# Design review: a minibinder against XisI

The target is the XisI protein from the Terrabacteria group, and the sequence used here may be a single domain of it.

Target sequence: MERINYSELIQKILKGHLANDLNDTEVQLICDPKEHHYLIINLGWKEAEYQRVYGCIIHIDIKDNKIWIQRDFTEVGIANELLAAGVPKQDIVLGFQAPYKRKFTEFAVG

Starting design, a 94-residue minibinder: MTVIEKTIEYIKENYPEIYEENKKEFAAELKQYGSDEFLSQYKPDYRIVSLDILKDLADFLQAKYAAESKEEGAAEKAKEIKKKIIEYAKKKLQ

Modelled complex:
């Protein structure tokens, strides 16, 4: 009844991160709510150089009813935003960490 | 040298037991994140990305030290070690 919809929560959180785009580059939100892949990508070209910028800032999956943080280059921390929204620690997996490291966190191992 | 490389050298010099116990992890961190080539993908934001990478590394070191040390006060010592590592990294990013 009052269950958190993880897909809707993740999309809301990621939309908040769109305000962090750079002047010379573009920040794109990419969502596949059917297969549960949610990404923020930064891309463009540097003003002073002819260098391609292309990098994933945030990548979140939902699998096996858990939220997998596959990449998180934010200052606040996606796990912290999920905790603040009421997501239990055991529904969060730090996917950017090798499996053996996850036992040293308070989050789920998988 | 990137700040990733400098900070791992700082750990080697100031916390040699932690360095020796985690050599494979430090080698993996350097290979994955330690190059100018990798970090240049995120310019001008490489400062934020570098610091996030180092915070994740320091969190791992803190948690592992606290879990594996049997010394009294190990959790507080682990917190201080993380704090010093992050202070060093921030200083080198200035």
């Amino acid at each position: 009844m009052e269950r958190i919809n993880y897909s809707e929560l993740i999309q809301k959180i990621l939309k908040g991160h769109l305000a962090n785009d750079l002047n010379d580059t573009e920040v794109q939100l990419i969502c596949d709510p059917k297969e549960h892949h949610y990404l923020i990508i930064n891309l463009g070209w540097k003003e002073a150089e002819y260098q391609r910028v292309y990098g994933c800032i945030i990548h979140i999956d939902i699998k096996d009813n858990k939220i997998w943080i596959q990449r998180d280059f934010t200052e606040v921390g996606i796990a912290n935003e999920l905790l603040a929204a009421g997501v239990p620690k055991q529904d969060i997996v730090l996917g950017f960490q090798a499996p053996y490291k996850r036992k040293f966190t308070e989050f789920a191992v998988g | 040298m990137t700040v990733i490389e400098k900070t791992i050298e700082y750990i080697k010099e100031n916390y040699p037991e932690i360095y020796e116990e985690n050599k494979k992890e430090f080698a993996a961190e350097l290979k994955q994140y330690g190059s100018d080539e990798f970090l240049s993908q995120y310019k001008p934001d490489y400062r934020i990305v570098s610091l996030d990478i180092l915070k994740d590394l320091a969190d791992f070191l803190q948690a592992k030290y606290a879990a594996e040390s049997k010394e009294e006060g190990a959790a507080e010592k682990a917190k201080e070690i993380k704090k010093k590592i992050i202070e060093y990294a921030k200083k080198k990013l200035q």

The site spans a strand face of the target that includes V53 to I57 and R71, loops bearing F73, T74, F96 and Q97, and a helix carrying Y100, K101 and F104. In the starting design, binder helix 2 meets Y100 and K101, helix 3 lies against the strands and F73, and helix 4 runs from F73 past F96 to F104.

All structures here are computed, and every effect on binding reflects a calculated interface score rather than a measurement. Each variant makes one swap in the binder and is compared with the current lead, the best design up to that point, beginning with the starting design.

## The K101 edge and the strand face

With E29K, predicted binding is far weaker than for the starting design. Binder E29, in helix 2, forms a salt bridge with target K101, and the lysine variant cannot be placed on the target with confidence. The likely trouble is that the swap turns an attraction into a repulsion between two positive side chains.

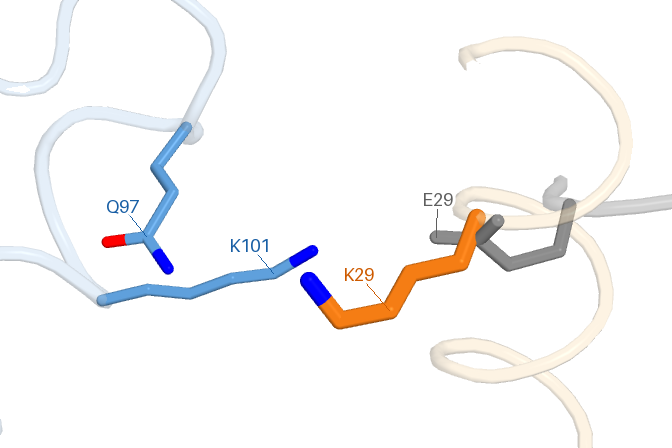
The E29K swap near target Q97 and K101, with the old side chain in gray, the new one in orange and target residues in blue. These views use one predicted model apiece and draw its polar contacts as dashes; the description keeps to bonds found in a majority of the models.

Q41L scores below the current lead. The glutamine, in binder helix 3, only grazes target V53 and Y54, and the leucine variant has no reliable bound model. A hydrophobic side chain might seem to suit those neighbors, and such faint starting contacts do not explain the loss.

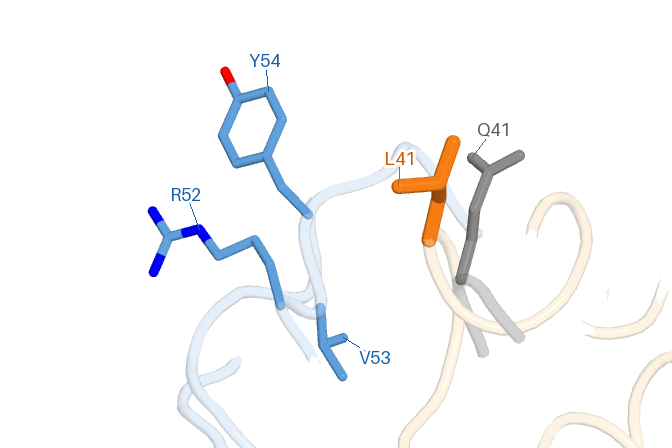
Q41L beside target R52, V53 and Y54.

F38I is predicted to bind more weakly. Binder F38, also in helix 3, rests against target F73, while the placement of the isoleucine variant is uncertain. Isoleucine keeps the position hydrophobic, but it probably lacks the reach and flat face with which one ring meets another.

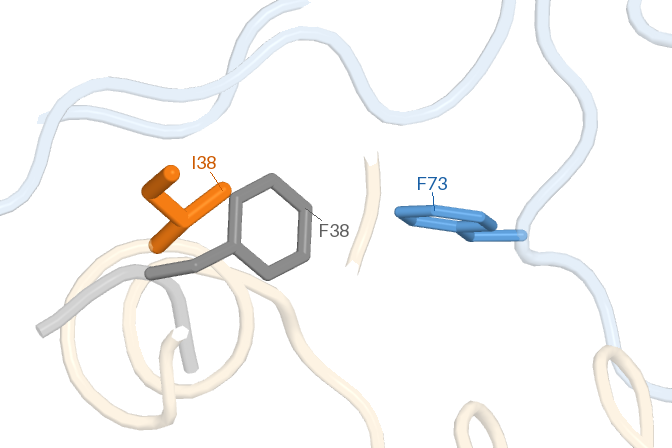
F38I next to target F73.

Computed binding goes down with Q41I. The light touch of glutamine on target V53 and Y54 again gives way to a complex too uncertain to read. Both aliphatic replacements lose ground, which suggests that this position prefers a polar side chain despite its nonpolar neighbors.

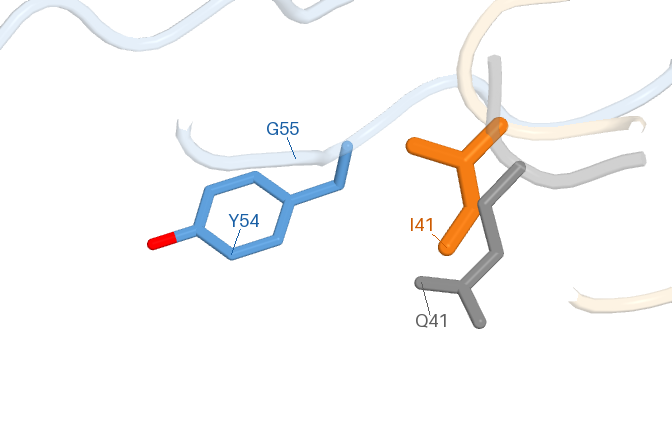
Q41I with target Y54 and G55.

D45P is inferior by the score. Binder D45 sits in the loop between helices 3 and 4 and has no consistent partner on the target, and the proline variant yields no dependable arrangement. Contacts cannot account for this result, though proline may restrict a loop backbone that has to position the helices on either side.

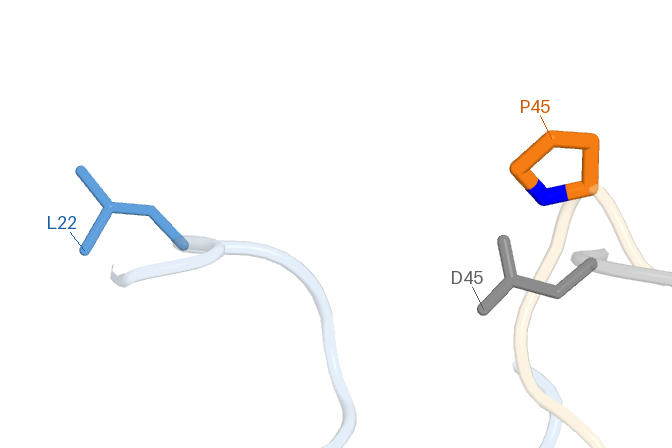
D45P near target L22.

F38Y scores far below the current lead. The swap adds only a hydroxyl to the ring that meets target F73, yet the binder no longer settles into a trustworthy position. One reading is that the hydroxyl crowds this spot or becomes buried without a hydrogen-bond partner. Being aromatic is evidently not enough here.

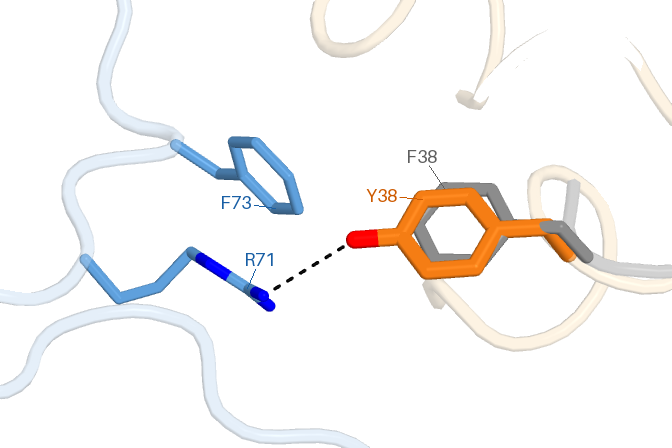
F38Y alongside target R71 and F73.

Predicted binding is weaker for Y42S. From binder helix 3, the tyrosine lies across target G55, I57 and F73 and hydrogen-bonds to R71. The serine variant's contacts are unresolved, but so short a side chain presumably can neither cover that surface nor carry its hydroxyl as far as R71.

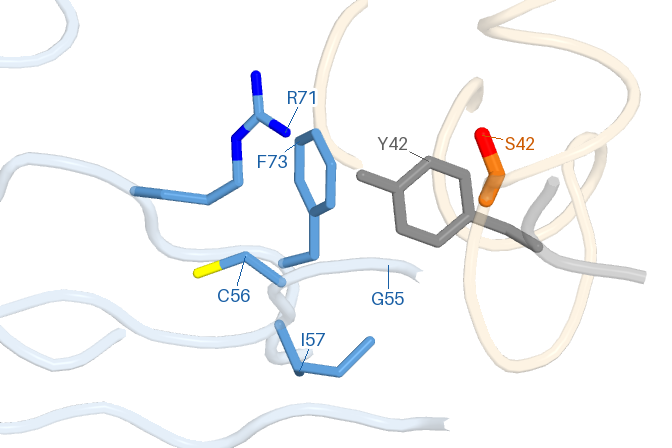
Y42S, overlaid on the earlier design's pose, with target G55, C56, I57, R71 and F73.

## The target helix and the aromatic patches

E25L scores below the current lead. Binder E25, in helix 2, hydrogen-bonds to target Y100 and lies along K101, with which it also forms a salt bridge. The modelling gives no firm position for the leucine variant. Leucine could offer nonpolar contact but neither polar interaction, so the carboxylate is probably what this position needs.

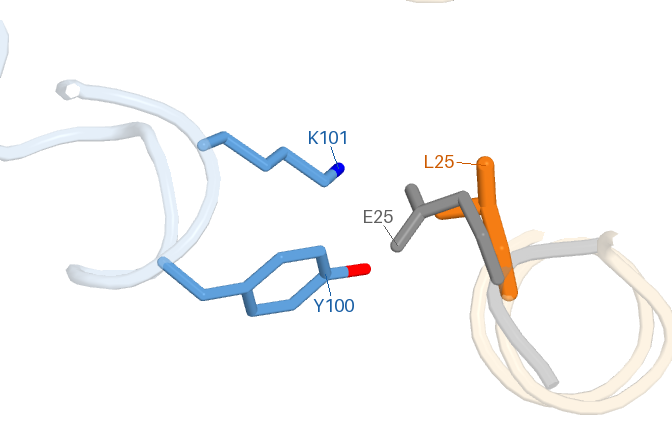
E25L beside target Y100 and K101.

D56L is predicted to bind far more weakly. The aspartate, in binder helix 4, touches target F96, and how the leucine variant would sit is unclear. That contact alone does not explain the drop, since leucine usually suits a phenylalanine neighbor. The surroundings may call for a polar group or leave too little room for leucine's branched end.

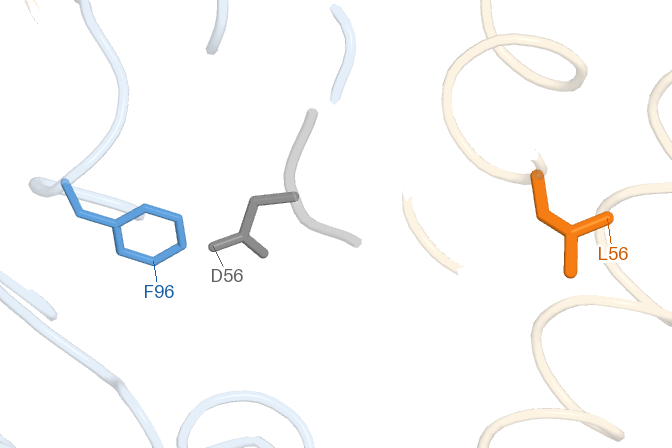
D56L, superimposed on the earlier design's pose, with target F96.

Computed binding goes down sharply with I53F. Binder I53, in helix 4, is part of the hydrophobic cluster around target F73, together with binder F38, Y42 and V49. No convincing complex emerges for the phenylalanine variant. A larger, rigid ring plausibly overfills a space that isoleucine already fits.

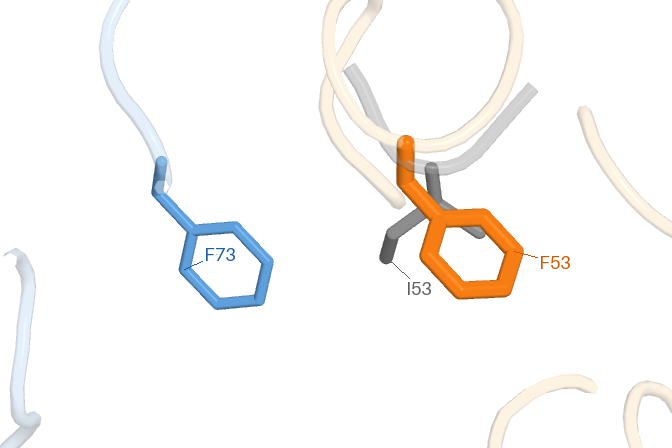
I53F, laid onto the earlier design's pose, with target F73.

K64M is far inferior by the score, so the starting design remains the current lead. Binder K64, farther along helix 4, leans on target F104, whereas the methionine variant cannot be positioned reliably. Methionine ought to supply similar nonpolar contact, so the missing charge may matter, perhaps through attraction to the ring face, though the contacts do not establish this.

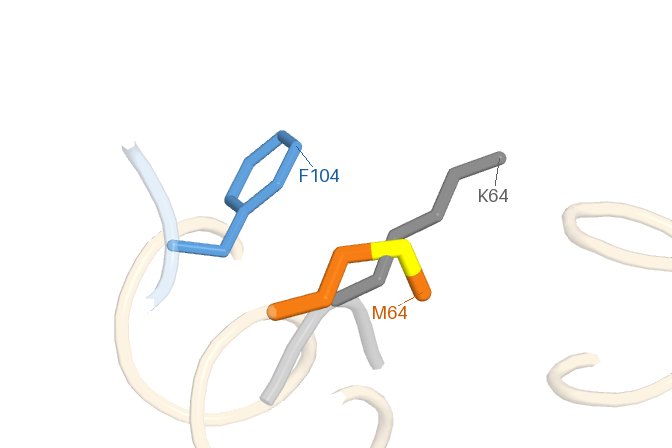
K64M next to target F104.

## The binder loop and helix 4

D45R scores above the current lead and is carried forward. Where the aspartate has no lasting contact, the arginine reaches from the binder loop to form a salt bridge with target D21 and lie against I57. Its neighbors engage too: binder Q41 makes a backbone-to-backbone hydrogen bond with target Y54, binder Y42 meets target C56, and binder K43 forms a salt bridge with target E49. A long, positive side chain appears to suit this partly acidic, partly nonpolar spot and may draw the whole segment toward the strands.

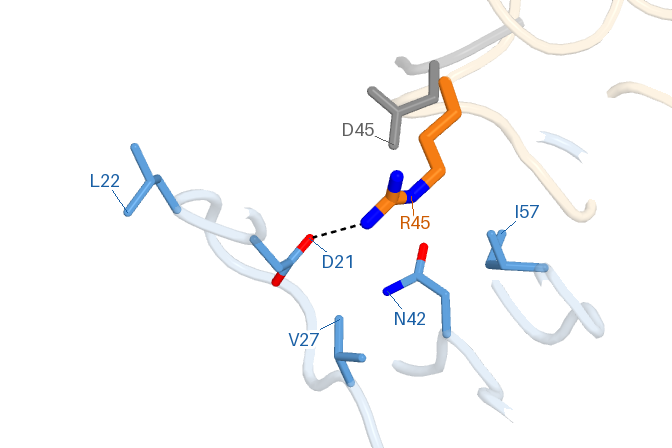
D45R among target D21, L22, V27, N42 and I57.

Adding D52A makes predicted binding far stronger, and this variant becomes the current lead. Binder D52, in helix 4, hydrogen-bonds to the backbone of target T74 in the starting design, but with R45 present it rests on F73. Alanine keeps the F73 contact, and binder Y33 now joins in around the same ring. The gain probably comes from removing a charge that is costly to bury beside a hydrophobic group. It comes despite the loss of the salt bridges from binder E29 to target K101 and from binder K43 to target E49, which suggests that neither is essential.

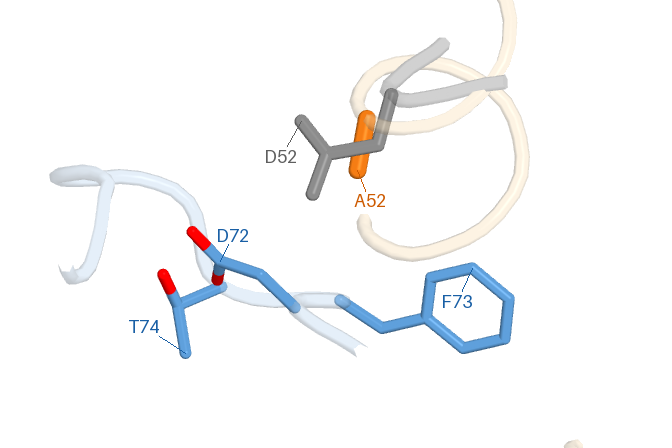
D52A with target D72, F73 and T74.

Computed binding goes up with D56Q, which is kept as well. In the design it is made from, binder D56 touches target F96 and hydrogen-bonds to Q97. Glutamine stays against F96, bonds to Q97 through its own backbone, and adds a hydrogen bond to the backbone of target D72. Elsewhere, binder P44 gains contact with target T25 while binder K43 leaves target Q51. The longer, neutral amide can donate a hydrogen bond, as neither a charged aspartate nor a leucine side chain can, and this may be why it suits the position.

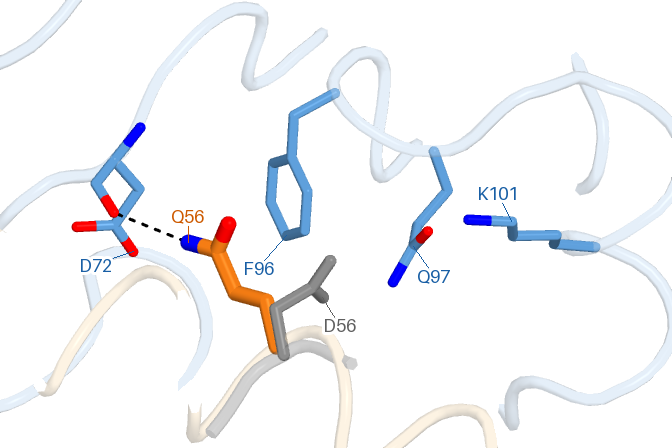
D56Q among target D72, F96, Q97 and K101.

## Around target F104 and F73

F60Y scores about level with the current lead and is not adopted. Either ring, projecting from binder helix 4, lies against target K101 and F104. Binder E25 gains contact with target Y100 but loses its salt bridge to K101. In contrast to position 38, this spot seems to have room for a hydroxyl, although it brings no net benefit.

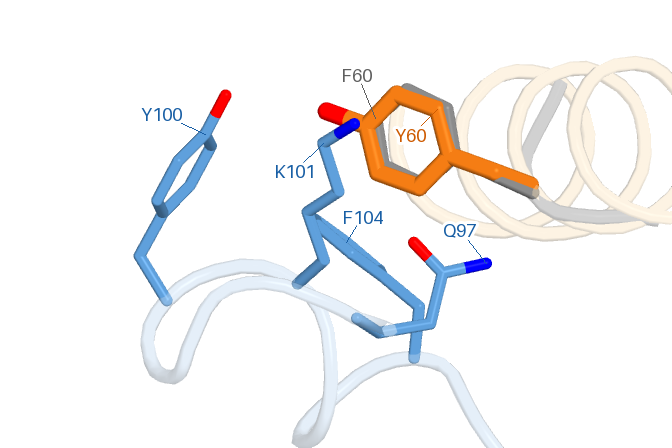
F60Y with target Q97, Y100, K101 and F104.

F38E is predicted to bind more weakly. The phenylalanine's contact with target F73 disappears, and glutamate finds no stable partner. Binder Y42 also loses its hold on target C56, including a hydrogen bond to that residue's backbone, and binder P44 parts from target T25. Taken with the isoleucine and tyrosine variants, this suggests that a plain phenyl ring both fits F73 and helps seat helix 3 and the following loop.

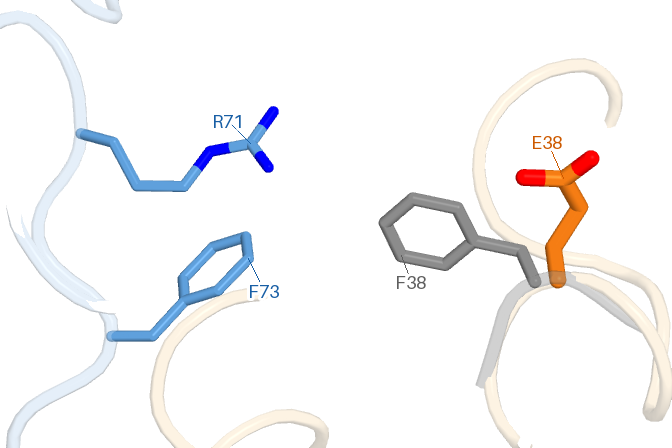
F38E near target R71 and F73.

With V49W, predicted binding is far weaker. Both valine and tryptophan touch target F73 from binder helix 4, but with the larger residue, binder Y42 loses its close contact with target C56 and binder P44 separates from target N23 and T25. The bulky indole probably wedges the neighboring segment away, so a swap can keep its own contact and still disturb others.

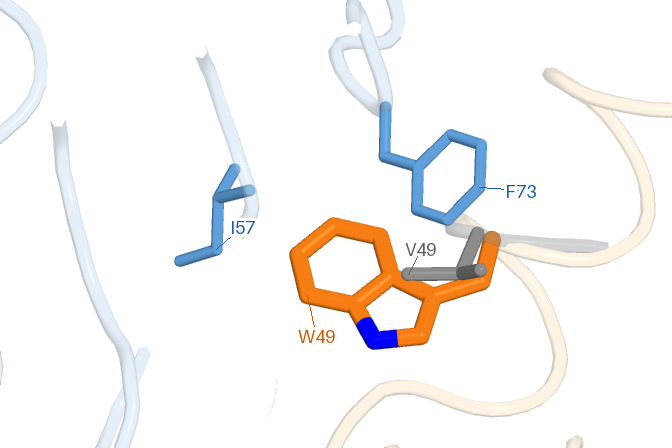
V49W beside target I57 and F73.

K64Y is inferior by the score and is set aside. Tyrosine rests on target F104 just as lysine does, so the contacts leave the difference unexplained. Since methionine also scores below lysine here, the positive charge may be contributing something that neutral side chains lack.

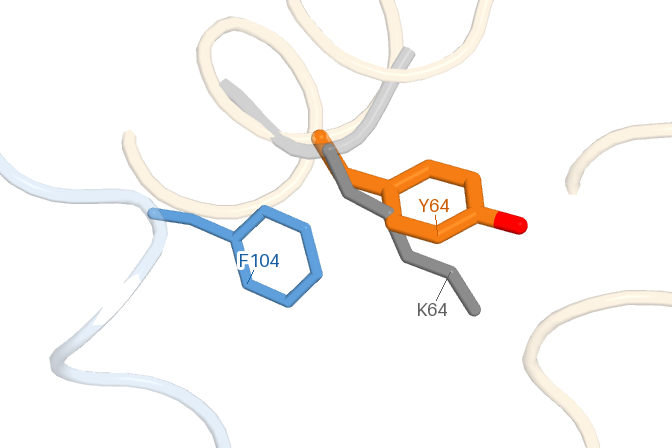
K64Y alongside target F104.

## The assembled interface

The best design overall is D45R+D52A+D56Q. It scores far above the starting design, and its interface is predicted with confidence.

Final sequence: MTVIEKTIEYIKENYPEIYEENKKEFAAELKQYGSDEFLSQYKPRYRIVSLAILKQLADFLQAKYAAESKEEGAAEKAKEIKKKIIEYAKKKLQ

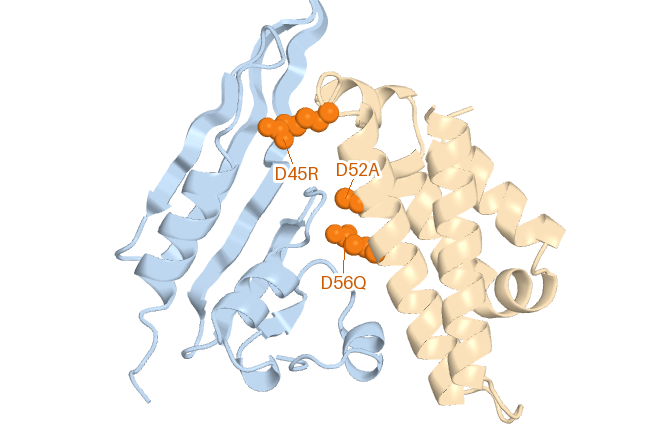
The whole final complex, with the target in pale blue, the binder in pale orange and the side chains that differ from the start as orange spheres.

## What XisI wants from a binder

The predictions favor a closely fitted, uncharged enclosure for target F73, built from binder Y33, F38, Y42, V49, A52 and I53. Position 38 does best as phenylalanine, position 52 as a small nonpolar residue, and positions 49 and 53 as modest aliphatic ones. Larger rings at 49 or 53, a hydroxyl at 38, and acids at 38 or 52 are the things to avoid.

Along the strands, they favor tyrosine at binder position 42, covering target G55 to I57 and bonding to R71, and glutamine over aliphatic residues at binder position 41. In the binder loop, arginine at 45 is preferred to aspartate or proline. The final model retains its contact with target I57 but not the salt bridge to D21, so its reach may matter as much as its charge.

Toward target F96 and the target helix, predicted binding is strongest with a neutral hydrogen-bonding glutamine at binder position 56, phenylalanine or tyrosine at 60, and lysine at 64. Facing target K101, the predictions favor keeping glutamate at binder position 25 and avoiding a positive charge at 29. They do not reward hydrophobicity for its own sake: at binder positions 25, 41, 56 and 64, polar side chains score above every more hydrophobic replacement tried, even beside the target's aromatic rings.